User: The target is a cytosolic protein.

Target sequence: MAKHSSESWKQDHPSTLFGNSVQRADRAVKQAMSHPQEIAVEHAFNSIEHAENAYQNAMEHNEHLDMVEQNKDHLETLKQQLDEVDQIVEEKQF

Starting binder: SEKLKEYLKRKAELKAQFDELYEQQKAILDAGLDSEEAQREFHRLMRQSQKTIFAMIDLAHAAGDVAARATINEARQMMAQLRTIQSDVLNQ

A model of the two together, with the target as the first chain:
């Protein structure tokens, strides 16, 4: 039996961690949209990657799924926005 | 079914694409990031690898159920491989 961490789970609950990671990705994508530079875009990609991993952890715990799906929809929008910014950065490199 | 065949073909294509990008990134890193050209190409390949992972995840979400689980596990393994390379860059 794994150790009991129920006292800290509210702060570290997978659905809360996912929501926080999406908010971090949102800020990173908005930063990249404002300043379309390679480093900002790569940072935003890293932030989305962390959010995707947090999504999978939240889905495995199978709680608060409505909140999880709302944040996943937001994350998908961020991925589309970042794709557009990345095209701008790649075109500048040529 | 035809849908399953298309799904498995696309999954294999994305995995092969990622493996190619990963090997190119490793080759550049092993040769050294001494020039701006090497740095730009390495980071361009990094972004392409990340996009390939996202395409794999999107494929899994479109498929649903049991097939999706195996594909998500592959995407997580691909993420872990990229984190290894990212760690190596930071330690240089």
């Amino acid at each position: 039996m794994a150790k009991h961490s129920s006292e800290s789970w509210k702060q570290d609950h997978p659905s809360t961690l996912f929501g926080n990671s999406v908010q971090r990705a949102d800020r990173a994508v908005k930063q990249a949209m404002s300043h379309p530079q390679e480093i900002a875009v790569e940072h935003a990609f890293n932030s989305i990657e962390h959010a995707e991993n947090a999504y999978q952890n939240a889905m495995e715990h199978n709680e608060h799924l409505d909140m999880v799906e709302q944040n996943k929809d937001h994350l998908e929008t961020l991925k589309q926005q970042l794709d557009e910014v990345d095209q701008i950065v790649e075109e500048k490199q040529f | 079914s035809e849908k399953l065949k298309e799904y498995l073909k696309r999954k294999a294509e994305l995995k092969a694409q990622f493996d190619e990008l990963y090997e190119q990134q490793k080759a550049i890193l092993d040769a050294g990031l001494d020039s701006e050209e090497a740095q730009r190409e390495f980071h361009r390949l990094m972004r392409q690898s990340q996009k390939t992972i996202f395409a794999m995840i999107d494929l899994a979400h479109a498929a649903g159920d049991v097939a999706a689980r195996a594909t998500i596990n592959e995407a997580r393994q691909m993420m872990a491989q990229l984190r290894t390379i990212q760690s190596d860059v930071l330690n240089q």

All structures and outcomes here are computed predictions, not measurements. What does Lys51Gln do to the binder?

Expert: Predicted binding is much weaker. Lys51, on binder helix 2, lies against target Phe45 and forms salt bridges with target Asp83 and Asp86. The glutamine candidate has no reliable placement, perhaps because a neutral amide pairs less well with that acidic patch.

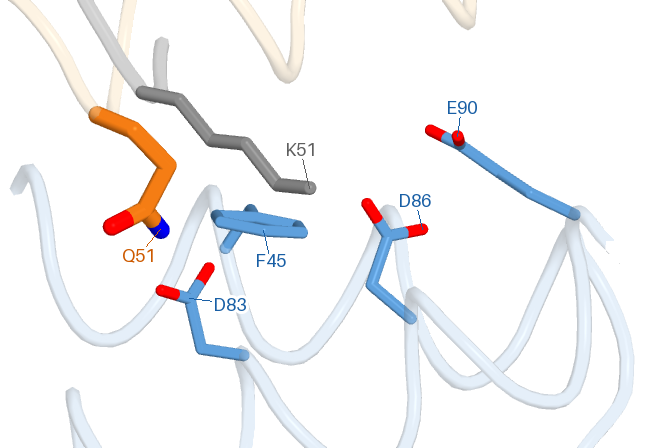
Lys51Gln overlaid on the parent's pose near target Phe45, Asp83 and Asp86, with the old side chain gray, the new orange and target residues blue. Only one of the repeated predictions is pictured each time, with dashes for its possible hydrogen bonds; the description keeps to bonds found in a majority of the models.

User: What about Arg47Ala?

Expert: The calculation strongly disfavors it. Arg47, on helix 2, bridges to the target's Glu38 and Asp86 and rests on its Val41 and Phe45. Alanine lacks both charge and reach, which probably explains why no dependable complex emerges.

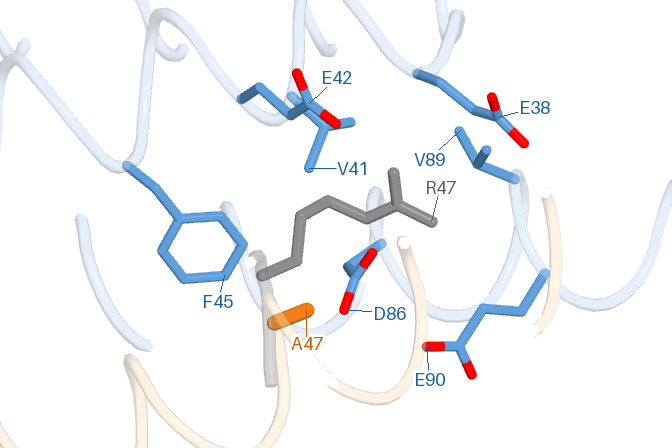
Arg47Ala near target Glu38, Val41, Phe45 and Asp86.

User: And Ile53Val?

Expert: Predicted affinity is about the same, and the parent stays. Ile53, on helix 2, only grazes target Glu49, while valine makes no lasting contact, so there seems little to lose.

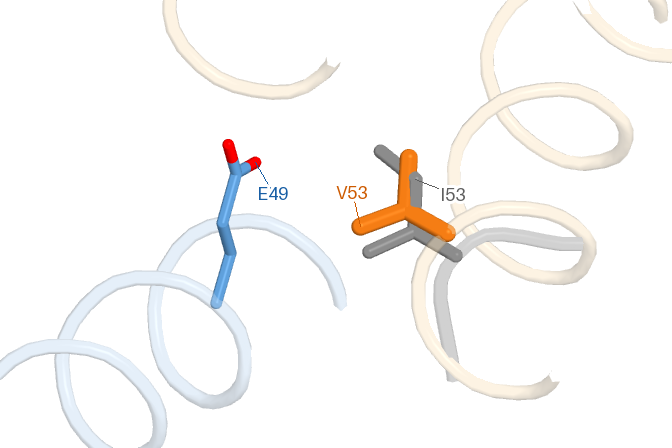
Ile53Val beside target Glu49.

User: How does Lys51Asp fare?

Expert: Predicted affinity is far lower. The candidate cannot be placed with confidence. Aspartate puts a negative charge where lysine pairs with target Asp83 and Asp86, making repulsion a likely cause.

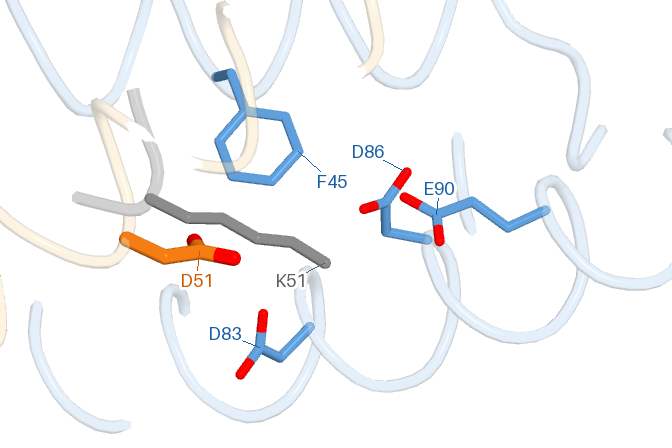
Lys51Asp overlaid on the parent's pose near target Phe45, Asp83 and Asp86.

User: What if Lys51Gly, Phe54Tyr and Met79Ile come together?

Expert: They are heavily disfavored by the calculation, with no reliable pose. Glycine removes Lys51's salt bridges and can loosen a helix. Tyrosine adds a hydroxyl where Phe54, on helix 2, nestles among target Phe45, Ile48, Glu49 and Lys79. Isoleucine replaces a helix 3 methionine touching target Glu49. No single edit can be blamed.

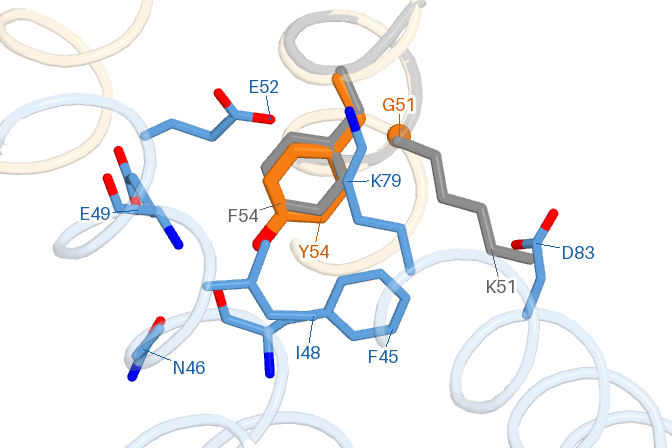
Phe54Tyr and Lys51Gly overlaid on the parent's pose near target Phe45, Ile48, Lys79 and Asp83.

User: What does Lys51His do?

Expert: Predicted binding is essentially unchanged, so the parent keeps lysine. Histidine still lies on target Phe45 and replaces the salt bridges with a hydrogen bond to target Asp86. This suggests that packing plus a suitable donor can substitute for a full positive charge, although glutamine apparently cannot supply that fit.

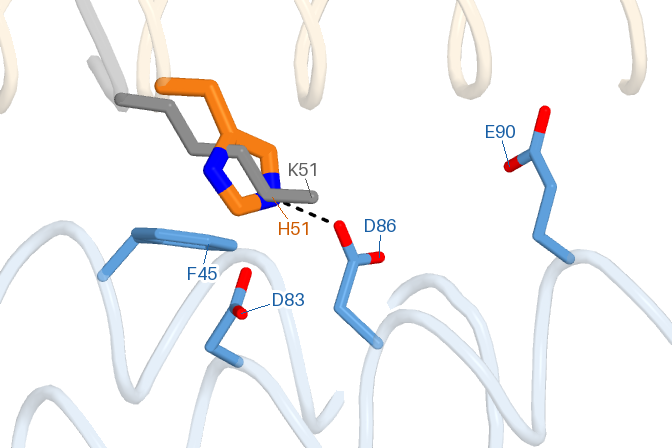
Lys51His near target Phe45, Asp83 and Asp86.

User: And Lys51His with Asp58Pro and Arg76Lys?

Expert: Predicted binding is far weaker, and the pose is uncertain. In the parent, Asp58 on helix 2 pairs with target Lys79, while Arg76 on helix 3 reaches target Asn53, Asn57 and Glu60. Histidine is tolerated alone, so suspicion falls on proline disrupting the helix, lysine offering fewer hydrogen bonds, or both.

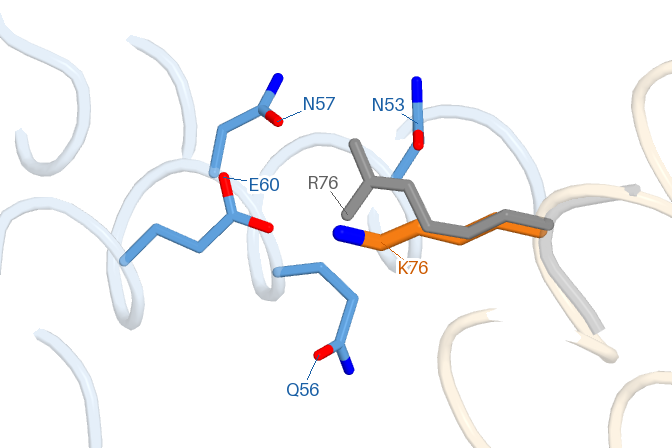
Arg76Lys overlaid on the parent's pose near target Asn53, Asn57 and Glu60.

User: How about Gln48Met, Phe54Trp and His61Met?

Expert: This candidate has much lower predicted affinity and no trustworthy placement. These helix 2 edits remove the amide bonded to target Glu90, enlarge the ring against target Phe45 and Ile48, and replace the histidine on target Tyr55. Crowding or lost contacts could each contribute.

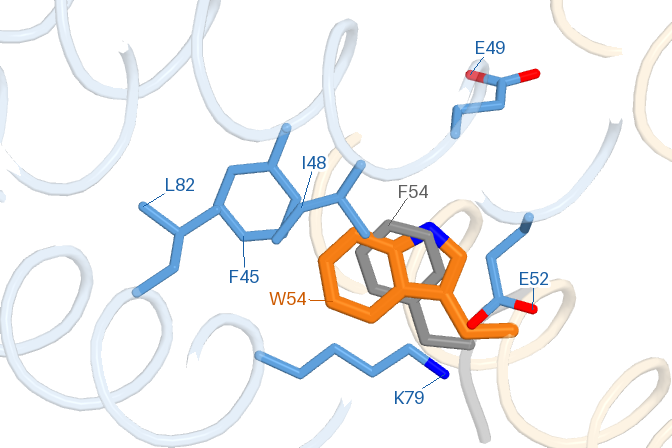
Phe54Trp near target Phe45, Ile48, Glu49 and Lys79.

User: What happens with His43Ser?

Expert: It is favored by the calculation and becomes the parent. On helix 2, histidine touches and hydrogen-bonds to target Glu42, whereas serine bonds to target Glu38. Binder Arg40 also gains contact with that glutamate and binder Arg83 bonds to target Asn46, though binder Ile57 and Arg76 lose contacts. A small polar side chain may let the helix settle differently.

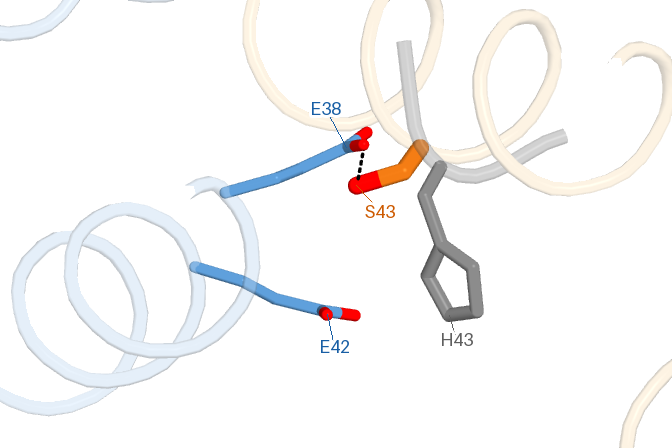
His43Ser beside target Glu38 and Glu42.

User: What about Leu59Ala, Asp65Arg and Met79Phe?

Expert: Predicted binding is much stronger, and all three join Ser43 in the parent. On helix 3, Phe79 spreads across target Glu49, Glu52 and Asn53, where methionine touches only Glu49. Arg65 reaches target Leu65, whereas aspartate has no steady partner. Binder position 59, on helix 2, makes no lasting contact either way. Broader packing and a charge better suited to an acidic target plausibly help, but the edits are not separated here.

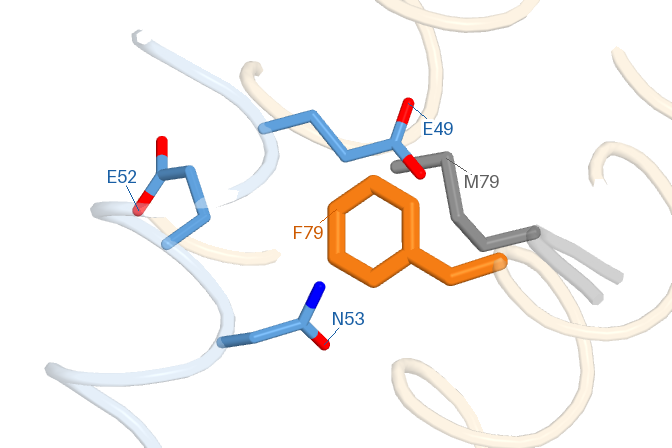
Met79Phe near target Glu49, Glu52 and Asn53.

User: And Gln50Lys, Asp58Leu and Arg76Ala?

Expert: Predicted affinity is lower. Lys50, on helix 2, keeps glutamine's contacts with target Phe45 and Asn46 and turns a hydrogen bond with target Glu49 into a salt bridge. However, Leu58 gives up bridges to target Lys72 and Lys79, and Ala76 loses target Asn57 and Glu60. Those losses may outweigh the new pairing.

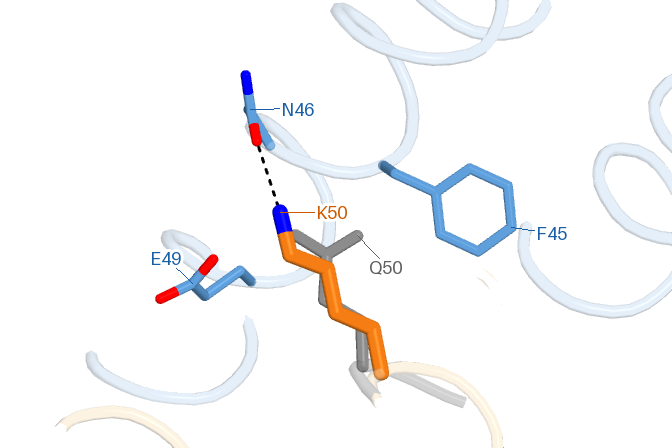
Gln50Lys near target Phe45, Asn46 and Glu49.

User: What does Phe79Asn do?

Expert: The calculation disfavors it by a wide margin. Asparagine keeps target Glu49 but loses target Glu52 and Asn53. As a lone edit, it supports the idea that a broad ring lying across these side chains matters.

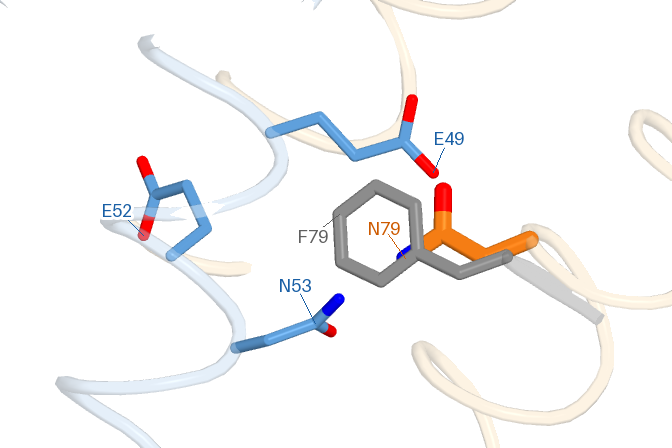
Phe79Asn near target Glu49, Glu52 and Asn53.

User: How do Phe54Leu, Asp58Ala and Arg76Phe fare?

Expert: Together they make predicted binding much weaker. Leu54 retains only target Phe45 and Ile48, Ala58 loses its hold on the target, and Phe76 trades target Asn57 and Glu60 for packing on Glu49, Glu52 and Asn53. The binder also shifts, and its Arg47 loses target Glu42 and Phe45, so the cause may be distributed.

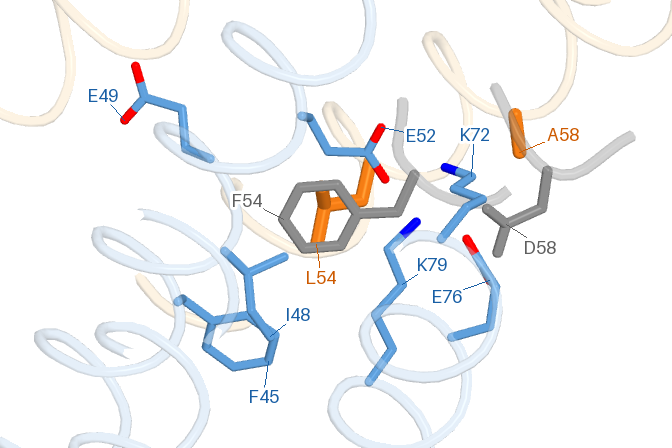
Phe54Leu and Asp58Ala near target Phe45, Ile48, Lys72 and Lys79.

User: What about Gln48Glu, His61Asp and Arg65Asp?

Expert: Predicted affinity is far lower. Where Gln48 just brushes target Glu90, glutamate puts like charge near it and target Asp86. Asp61 bridges to target Lys72 but loses target Tyr55 and Glu69, and Asp65 loses target Leu65. Adding acids against an acidic surface probably hurts.

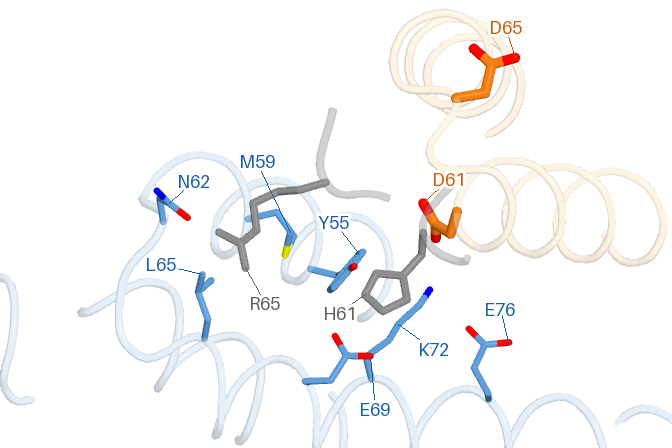
His61Asp and Arg65Asp near target Tyr55, Leu65, Glu69 and Lys72.

User: And His61Gln?

Expert: It is disfavored by the calculation. Histidine hydrogen-bonds to the target's Tyr55 and Glu69 and lies against its Tyr55 and Lys72; glutamine keeps only Lys72. New salt bridges from binder Arg65 to target Asp66 and Glu69 apparently do not compensate.

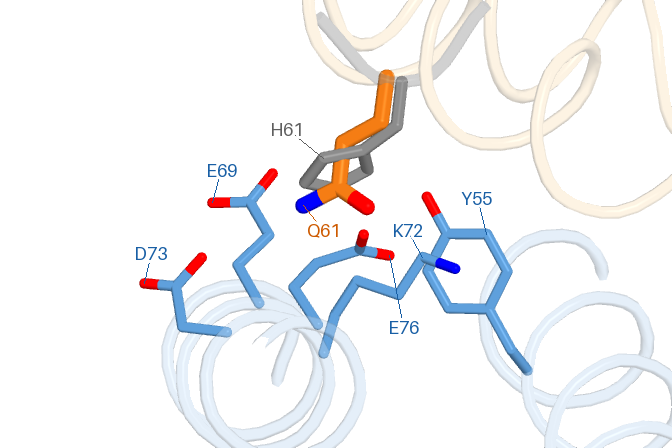
His61Gln near target Tyr55, Glu69 and Lys72.

User: What happens with Arg40Thr?

Expert: Predicted affinity hardly moves, and the parent keeps arginine. Both side chains touch target Gln93 from helix 2, so this contact seems to need neither length nor charge.

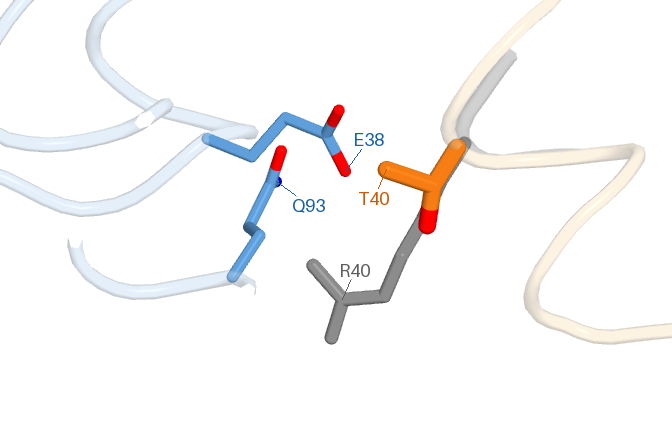
Arg40Thr near target Glu38 and Gln93.

User: How about Arg47Gln?

Expert: Predicted binding is much weaker, with no dependable pose. In this parent, Arg47 pairs with target Glu38, Glu42, Asp86 and Glu90 and rests on target Phe45. Neither glutamine nor alanine replaces it, suggesting a need for a long, positive side chain.

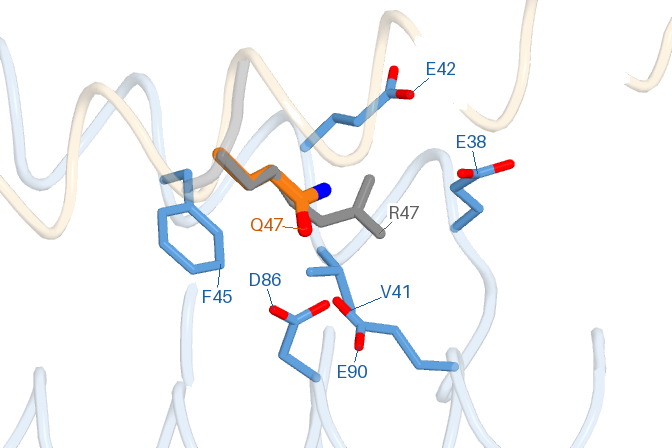
Arg47Gln overlaid on the parent's pose near target Glu38, Glu42, Asp86 and Glu90.

User: And Arg40Ala, Arg44Tyr and Gln50Leu?

Expert: The calculation strongly disfavors this candidate and cannot place it reliably. In the parent's helix 2, Arg40 touches target Gln93, Arg44 touches target Glu90, and Gln50 hydrogen-bonds to target Asn46 and Glu49. Leucine cannot make those bonds, and losing positive charge may add to the cost.

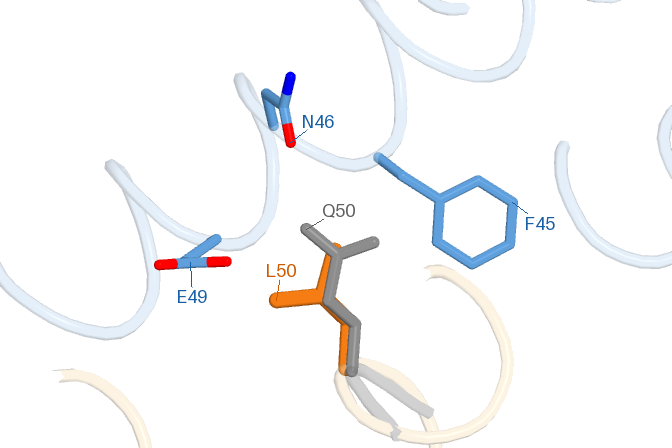
Gln50Leu overlaid on the parent's pose near target Phe45, Asn46 and Glu49.

User: What does Ile57Lys do?

Expert: It gives much lower predicted affinity. Ile57, on helix 2, sits against target Glu52 and Tyr55. Lysine gains a salt bridge and a backbone hydrogen bond with that glutamate but leaves the tyrosine, while binder Arg47 loses its bridges to target Glu42 and Glu90. The new pairing seems to cost both local packing and distant contacts.

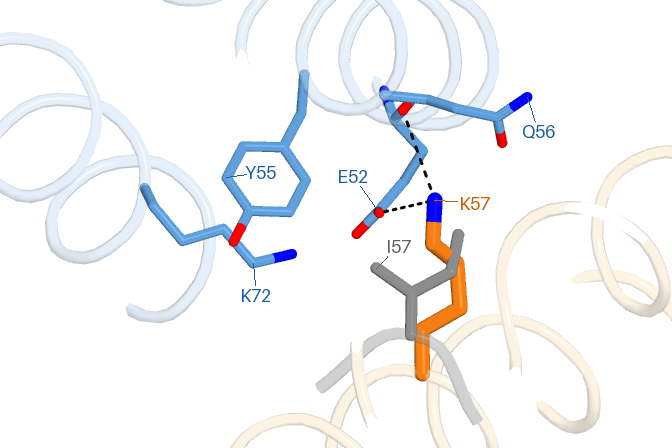
Ile57Lys near target Glu52 and Tyr55.

User: Which design comes out best overall?

Expert: The parent carrying His43Ser, Leu59Ala, Asp65Arg and Met79Phe does. Its predicted binding is much stronger than the starting binder's, and its interface is modelled with confidence.

Final binder: SEKLKEYLKRKAELKAQFDELYEQQKAILDAGLDSEEAQREFSRLMRQSQKTIFAMIDAAHAAGRVAARATINEARQMFAQLRTIQSDVLNQ

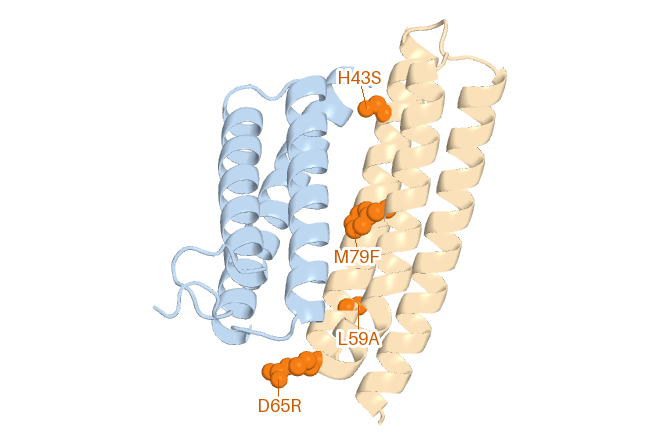
The final complex, with the target pale blue, the binder pale orange and side chains that differ from the start as orange spheres.

User: What does this target want from a binder?

Expert: The predictions favor a binder that meets the target's largely acidic helices with well-placed positive charge and broad packing. On binder helix 2, that means arginine at 47 among the target's acids, lysine or histidine at 51 against target Phe45, isoleucine at 57 and histidine at 61 beside target Tyr55, and a small polar serine at 43. On helix 3, they favor phenylalanine at 79 across target Glu49, Glu52 and Asn53.

Binder Gln50, Phe54, Asp58, Arg65 and Arg76 also look worth keeping, though the evidence comes only from combined edits. Binder positions 40 and 53 tolerate threonine and valine, respectively.

The predictions argue against adding acids near target Asp83, Asp86 and Glu90, shortening binder Arg47 to a neutral residue, or trading the packing at binder positions 57 and 79 for polar side chains, even when a new salt bridge forms.